# Mutating a minibinder against a Flavobacteriaceae cytochrome c

Our target was cytochrome c from Flavobacteriaceae.

Here is its sequence: MCQVLIFISLSQIQMKKIFQIVTIICLTLSFLSCKNSEKSDTNLKDEVANPTEKKDLKEEVPQPDPATAKSIAAGESVYTQNCAVCHQKNGGGVPNLNPPLKGADYALGDKKPLINLLLKGSSEVPIKVNGQTYSNVMPSFSSLDDAQIANVLTYIRNSFSNNASAVEVSTVKEIRSTSD

And here is the starting minibinder: PREFFKKMKKKIKEEILRIISAIAFYIMMKVKRIEKRKKNKGGGSHSAEEFIIKILKKILKYLAEIVEALLEA

Predicted complex (target, then binder):
């Protein structure tokens, strides 16, 4: 009886792992078949977003100065390539796994702890996220140069309905030189 | 039976999100390790490392799209 129970338990563990792997593969293949007919990448990006929303002068939203606007645009590219996979395009993160950036005190507060978080990752720079725990550790982004870090943090602090001061390249350079 | 399937569907979605997010984290860590090594060396197997990074970043893009779709569903 004990040998049969051990055999059943080992089978169940292997089946669970196989099901998880198969589920991931099936989902990716289904999404590739259904979504990757080349319709979503080319049609929505340039023609709809640019002319309609930017011509809308109904609201007098304070415009950032030209230098800040340039930094936000450069930071969006850095965010898309390095951050969006975990924090999502909308800055909302993933529940219980990756913390949100929208309205997050750690992202909108003091620049020095935030810059150190990117340089060292969250295993060395623990943060509290609105009283919530998130199980994933953020990796170090020390491979990004000072301009990339300044620009992505400026983007984060001024996107997702956030409104906070820009991060200067000189501030990143100073903090990196003292953290090394 | 309908409530059971709804509950099971939600649990499966949450498990898929956990697995995909773990894979994305692992791939991002690998990309950042390679990029840091390239920055420190200044040369070496430059084209092979660039090819590997390019593939890994493409996989990250697809994983991000899947996570976005699952969160909206």
């Amino acid at each position: 009886m004990c040998q049969v129970l051990i055999f059943i338990s080992l089978s169940q563990i292997q089946m669970k792992k196989i099901f998880q792997i198969v589920t991931i593969i099936c989902l990716t293949l289904s999404f590739l078949s259904c979504k990757n007919s080349e319709k979503s990448d080319t049609n929505l990006k340039d023609e709809v977003a640019n002319p309609t929303e930017k011509k809308d002068l109904k609201e007098e939203v304070p415009q950032p100065d030209p230098a800040t606007a340039k930094s936000i645009a450069a930071g969006e590219s850095v965010y898309t390539q390095n951050c969006a996979v975990c924090h999502q395009k909308n800055g909302g993160g993933v529940p219980n796994l990756n913390p949100p950036l929208k309205g997050a005190d750690y992202a909108l507060g003091d620049k020095k702890p935030l810059i150190n978080l990117l340089l060292k990752g969250s295993s060395e720079v623990p943060i509290k996220v609105n009283g919530q725990t998130y199980s994933n550790v953020m990796p170090s982004f020390s491979s990004l140069d000072d301009a990339q870090i300044a620009n992505v943090l400026t983007y984060i602090r001024n996107s997702f309905s956030n409104n906070a001061s820009a991060v200067e390249v000189s501030t990143v350079k100073e903090i990196r030189s003292t953290s090394d | 039976p309908r409530e059971f399937f709804k509950k099971m569907k939600k649990k499966i979605k949450e498990e898929i999100l956990r697995i995909i997010s773990a894979i994305a984290f692992y791939i991002m860590m690998k990309v950042k390790r390679i990029e840091k090594r390239k920055k420190n060396k200044g040369g070496g197997s430059h084209s092979a490392e660039e090819f590997i990074i390019k593939i890994l970043k493409k996989i990250l893009k697809y994983l991000a799209e899947i996570v976005e779709a699952l969160l909206e569903a």

The structures and outcomes I'll describe were computed rather than measured, so take them as likely but unverified predictions.

## 1. Lys32→Gln

We assessed Lys32→Gln for target binding, and the mutant was predicted to bind more strongly than the starting design. On the binder's first helix, lysine had hydrogen-bonded to target Asn82 and rested against Phe141. Glutamine kept both contacts and, as the binder shifted, added a hydrogen bond to target Ser143. An amide can both donate and accept hydrogen bonds, which probably suited these polar neighbours. This became our working design.

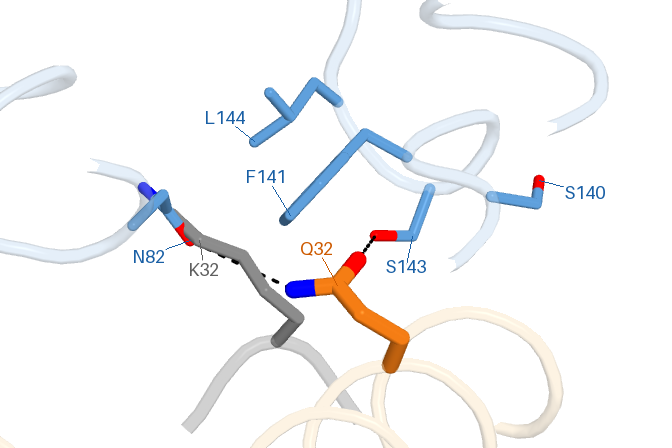
Binder Lys32→Gln, with the old side chain in gray, the new one in orange, and target residues including Asn82, Phe141 and Ser143 in blue. Throughout, dashed lines are the polar contacts of just the one model drawn; the description keeps to bonds found in a majority of the models.

## 2. Ile20→Gln

When Ile20→Gln was made, predicted binding went down sharply. This first-helix isoleucine had no lasting target contact, and the mutant could not be placed reliably, so contacts don't explain the loss. Perhaps a polar group disturbed the binder's own packing. The isoleucine stayed.

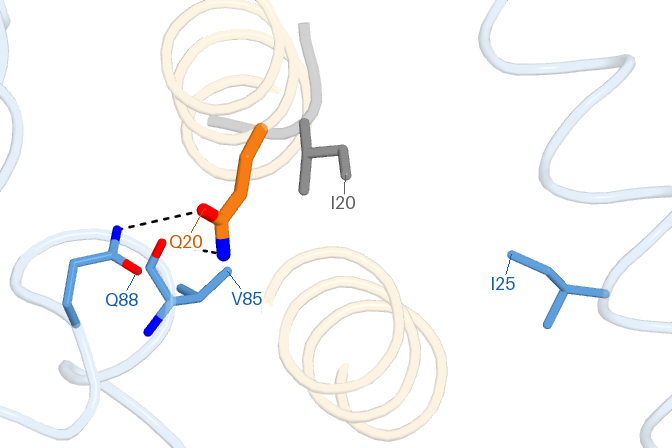
Binder Ile20→Gln, with target Ile25, Val85 and Gln88.

## 3. Arg18→Asn

Modelled binding by Arg18→Asn resembled that of the working design. Both side chains leaned from the first helix onto target Leu97. The binder moved and its Lys36 gained a hydrogen bond to target Ser142, without net benefit. The mutation was not kept.

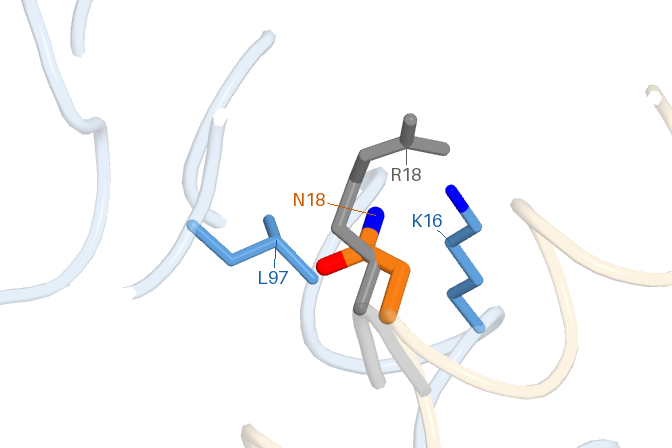
Binder Arg18→Asn, with target Lys16 and Leu97.

## 4. Arg18→Val

Introduced at the same position, Arg18→Val roughly conserved the predicted affinity. Valine also lay against target Leu97, again in a shifted pose, so that contact apparently needed neither arginine's length nor its charge. The working design stood.

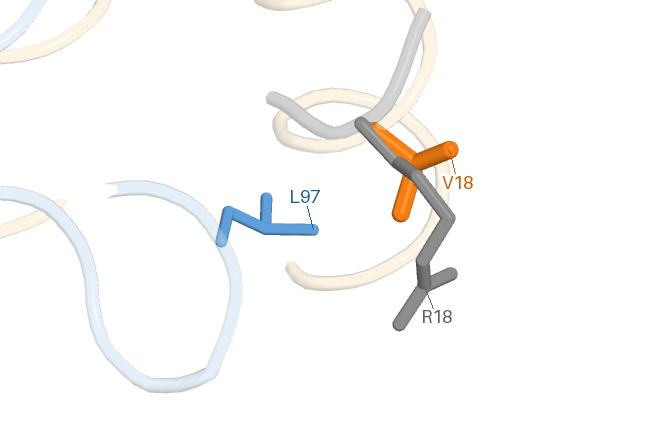
Binder Arg18→Val, with target Leu97.

## 5. Val67→Leu

Now to the second helix, where Val67→Leu was predicted to make the design bind better. Valine had sat against target Gln88, whereas leucine only grazed Gln88 and Val85, which hardly explains a gain. Leucine generally favors helices more than valine does, and that may have helped. It joined the working design.

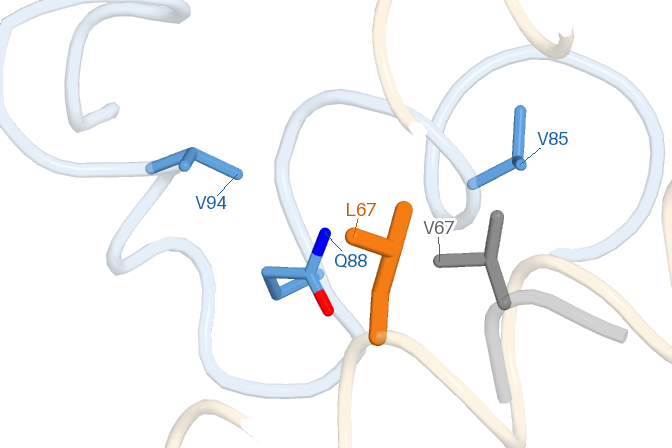
Binder Val67→Leu, with target Val85, Gln88 and Val94.

## 6. Lys36→Asn

For Lys36→Asn, binding was expected to deteriorate greatly. On the first helix, lysine had just brushed target Ser142 and Ser143. Asparagine hydrogen-bonded to the backbones and side chains of both, and of Ser140.

But notice what else happened. The binder moved, its Gln32 lost the bond to target Asn82, its Leu71 left target Val94, and its Phe25 traded target Pro139 for Asn136. The shorter side chain may have reached the serine loop only by displacing the binder. We kept the lysine.

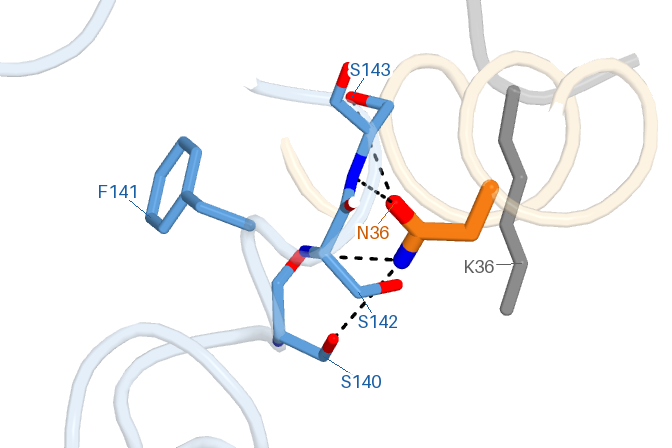
Binder Lys36→Asn, with target Ser140, Phe141, Ser142 and Ser143.

## 7. Tyr62→Ile

We assessed Tyr62→Ile, and the mutant was computed to bind about as strongly as the working design. The pose changed, but neither residue at this second-helix position engaged the target consistently, which may explain the tolerance. Tyrosine remained.

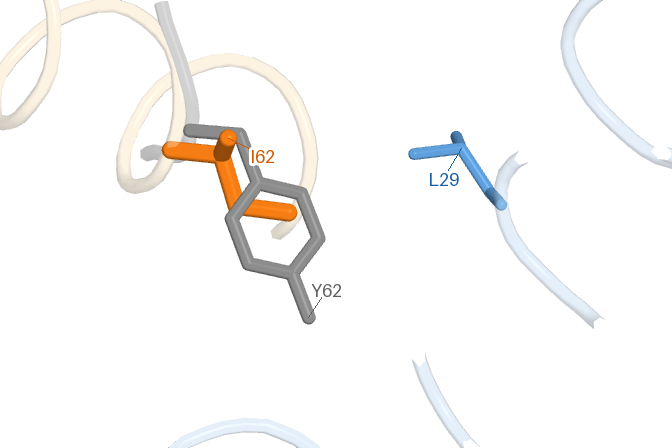
Binder Tyr62→Ile, with target Leu29.

## 8. Lys36→Asn + Leu67→Ile

When Lys36→Asn + Leu67→Ile were made together, predicted binding went down. Binder Asn36 again replaced light contact with hydrogen bonds to the target's serine loop, while Ile67 skimmed target Val85 and Gln88, as leucine had, and also Val94. The binder shifted, its Gln32 losing the bond to target Asn82 and its Arg18 leaving target Leu97. The setback was smaller than with Lys36→Asn alone, so isoleucine may have cushioned it. Neither mutation was kept.

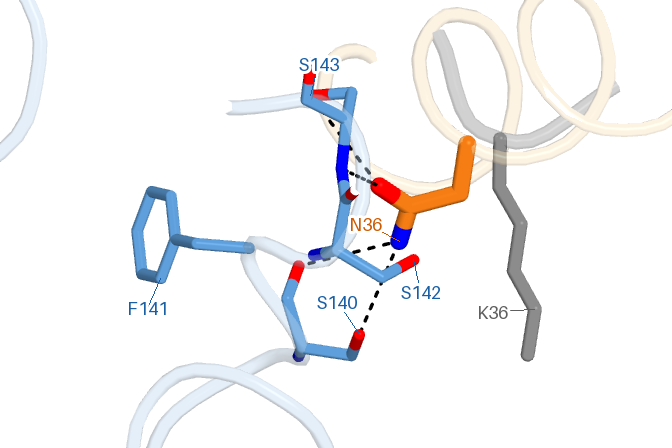
Binder Lys36→Asn, with target Ser140 through Ser143 and the old binder laid onto the new pose.

## 9. Gln32→Ala + Leu63→Asn

Introduced together, Gln32→Ala + Leu63→Asn severely compromised the predicted affinity, and no dependable pose emerged. Alanine could not supply glutamine's hydrogen bonds to target Asn82 and Ser143. On the second helix, a polar residue replaced a leucine that had lightly touched target Val85. Either change could have been responsible, and both were dropped.

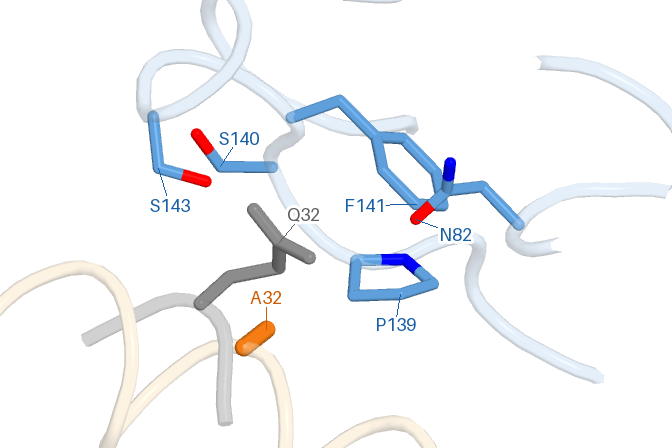
Binder Gln32→Ala, with target residues including Asn82, Phe141 and Ser143.

## 10. Met28→Ser

The prediction for Met28→Ser was that it made the design bind worse. From the first helix, methionine had nestled against target Asn82 and Phe141, while serine made only glancing contact with Val85 and Pro139. This spot probably needed a longer, nonpolar side chain to fill it, and methionine stayed.

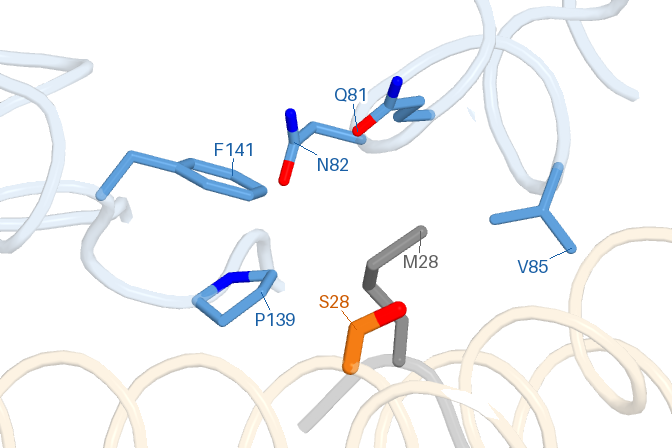
Binder Met28→Ser, with target residues including Asn82, Val85, Pro139 and Phe141.

## 11. Ser21→Gln

Computed binding by Ser21→Gln trailed that of the working design. The small first-helix serine had lain just within reach of target Val94, Leu97, Asn98 and Asn136. Glutamine pressed against Val94 and Leu97 and hydrogen-bonded to Asn98 and the backbone of target Val85. Why didn't that help? The contacts don't say, though confining a larger, flexible polar group may have carried a cost. We kept serine.

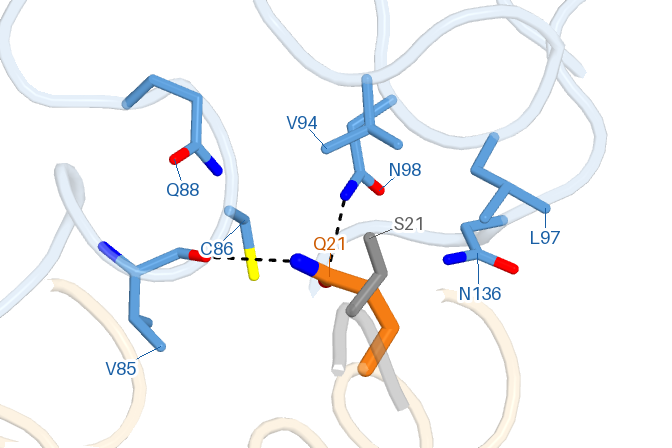
Binder Ser21→Gln, with target residues including Val85, Val94, Leu97 and Asn98.

## 12. Arg18→Glu + Phe25→Ile

For Arg18→Glu + Phe25→Ile, both on the first helix, binding was predicted to improve. Glutamate kept arginine's contact with target Leu97. Phenylalanine had covered target Val137 and Pro139, whereas isoleucine settled on Asn136. Earlier tolerance at binder position 18 makes it tempting to credit isoleucine, but the charge reversal was never tested alone. Both entered the working design.

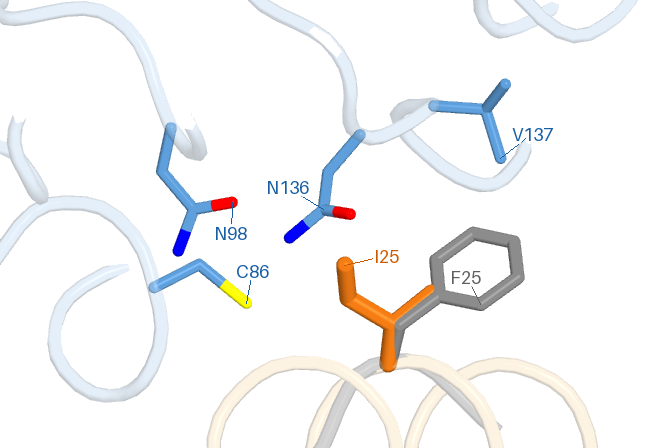
Binder Phe25→Ile, with target Cys86, Asn98, Asn136 and Val137 and the old binder laid onto the new pose.

## 13. Ser21→Gln

We assessed Ser21→Gln in this new background, and the mutant was predicted to bind less strongly than the working design. In place of serine's faint contacts, glutamine bonded to the backbone of target Val85 and rested on Asn98. Meanwhile, binder Lys36 lost a hydrogen bond to target Ser142. The repeated loss suggested a site suited to a small residue, and serine stayed.

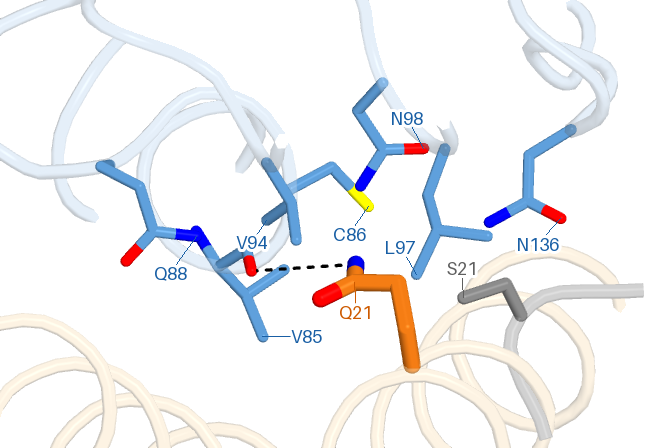
Binder Ser21→Gln, with target residues including Val85, Asn98 and Asn136.

## 14. Leu67→Tyr

When Leu67→Tyr was made, modelled binding fell steeply. Where leucine had only grazed the target, tyrosine lay against its Gln88 and Val94. The binder shifted, and its Ser21 gained hydrogen bonds to target Asn98 and Asn136. However, binder Gln32 and Lys36 lost theirs to target Asn82 and Ser142, and binder Leu71 left target Gln88. The ring was probably too bulky, and leucine remained.

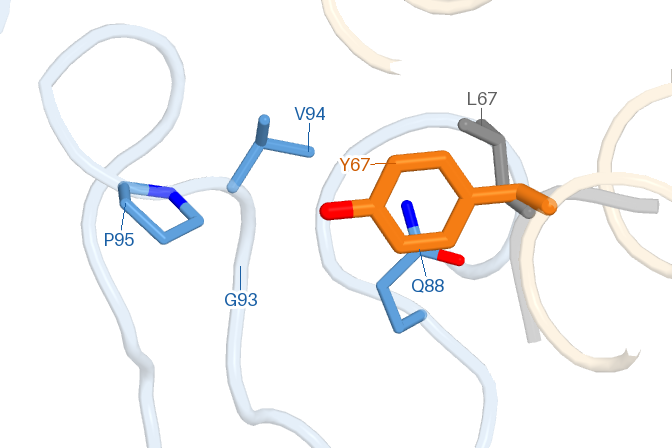
Binder Leu67→Tyr, with target Gln88, Gly93, Val94 and Pro95 and the old binder laid onto the new pose.

## 15. Gln32→Val

Predicted binding by Gln32→Val fell short of the working design's. Valine preserved the packing against target Phe141 but could not hydrogen-bond to Asn82 or Ser143. Binder Met28 also came off target Pro139, and binder Lys36 lost its bond to target Ser142. Packing alone seemed insufficient here, so glutamine stayed.

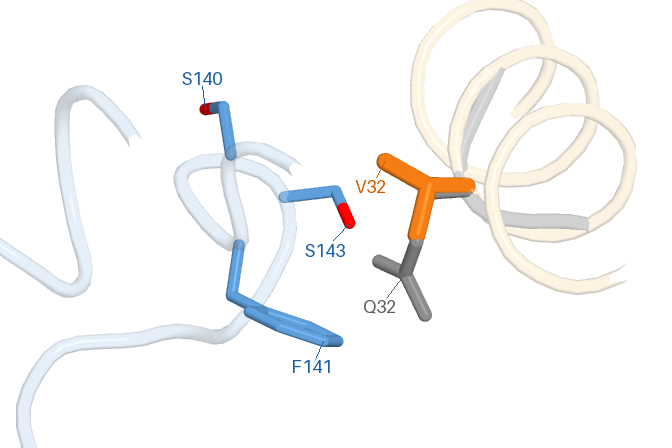
Binder Gln32→Val, with target Ser140, Phe141 and Ser143 and the old binder laid onto the new pose.

## 16. Leu60→Phe

Introduced into the second helix, Leu60→Phe greatly reduced the expected affinity. Both residues sat against target Val85. Binder Ala24 gained contact with that valine and binder Glu68 formed a salt bridge with target Lys89, while binder Lys36 lost its bond to target Ser142. These exchanges don't explain so large a drop; perhaps the rigid ring fitted poorly. We kept leucine.

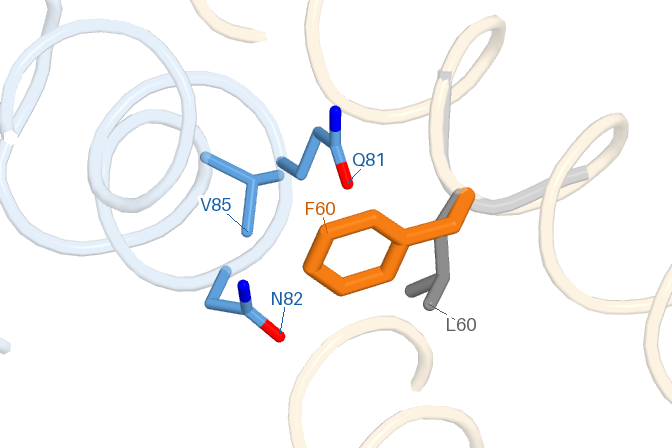
Binder Leu60→Phe, with target Gln81, Asn82 and Val85 and the old binder laid onto the new pose.

## 17. Glu35→Lys

The prediction for Glu35→Lys was that it made the design bind far worse. This first-helix glutamate had scarcely touched target Ser143, and the mutant's placement was too uncertain to interpret. Another positive charge in a stretch rich in lysine and arginine may have destabilized the helix. Glutamate stayed.

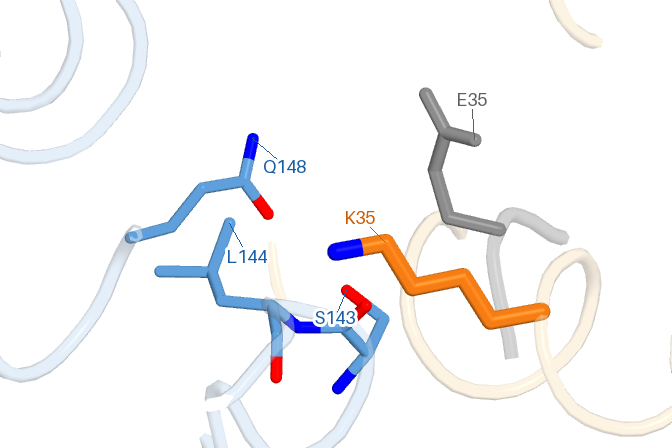
Binder Glu35→Lys, with target Ser143, Leu144 and Gln148 and the mutant laid onto the earlier design's pose.

## 18. Lys57→Arg

For Lys57→Arg, binding was expected to improve. Lysine, on the second helix, had found no steady partner on the target. In a shifted pose, arginine hydrogen-bonded to target Asn82 and the backbone of Gln81. Its broad guanidinium group probably bridged acceptors that lysine could not span. This mutation was kept.

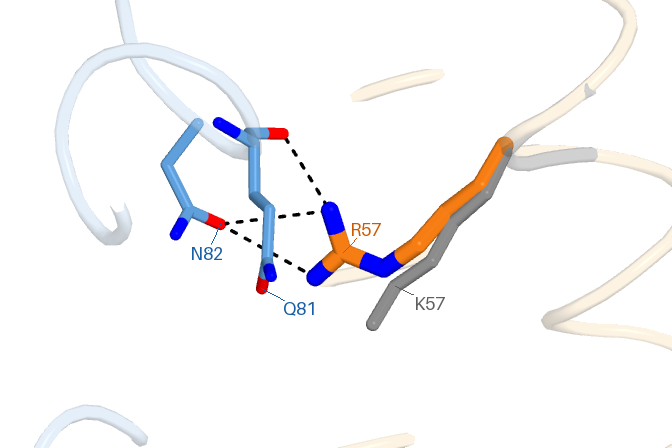
Binder Lys57→Arg, with target Gln81 and Asn82 and the old binder laid onto the new pose.

## What this target wants from a binder

That mutant was the best overall, predicted to bind far better than the start, with a confidently modelled interface. It carried Arg18→Glu + Phe25→Ile + Lys32→Gln + Lys57→Arg + Val67→Leu.

Here is its sequence: PREFFKKMKKKIKEEILEIISAIAIYIMMKVQRIEKRKKNKGGGSHSAEEFIIKILRKILKYLAEILEALLEA

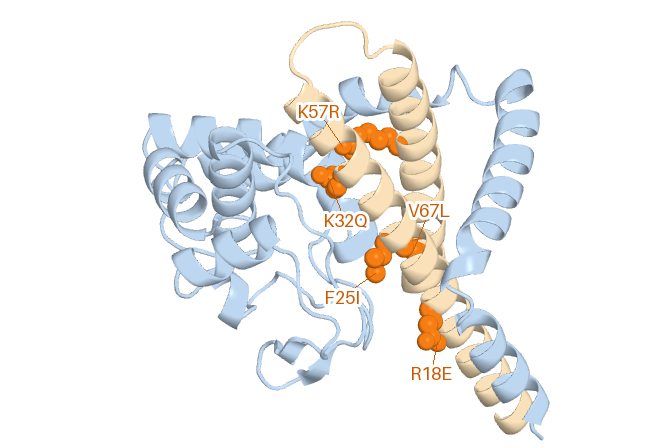
The whole final complex, with the target pale blue, the binder pale orange, and side chains that differ from the start as orange spheres.

So what should you take home? The predictions favored long hydrogen-bonding side chains around target Asn82. Binder Gln32 linked it to target Ser143, and binder Arg57 linked it to the backbone of target Gln81.

They also favored nonpolar packing without added bulk. Binder Met28 covered target Asn82, Pro139 and Phe141, binder Leu60 sat on target Val85, and leucine suited binder position 67. Binder Glu18 and Ile25, favored as a pair, met target Leu97 and Asn136. Binder Met29, Ala64 and Leu71 were among the other packing residues, but were never varied.

Finally, the predictions argued against aromatic rings at binder positions 60 and 67, glutamine at 20 or 21, shorter side chains at 28, 32 and 36, and a charge reversal at 35. Extra hydrogen bonds were no guarantee of better predicted binding: the favored designs all preserved the link from binder Gln32 to target Asn82.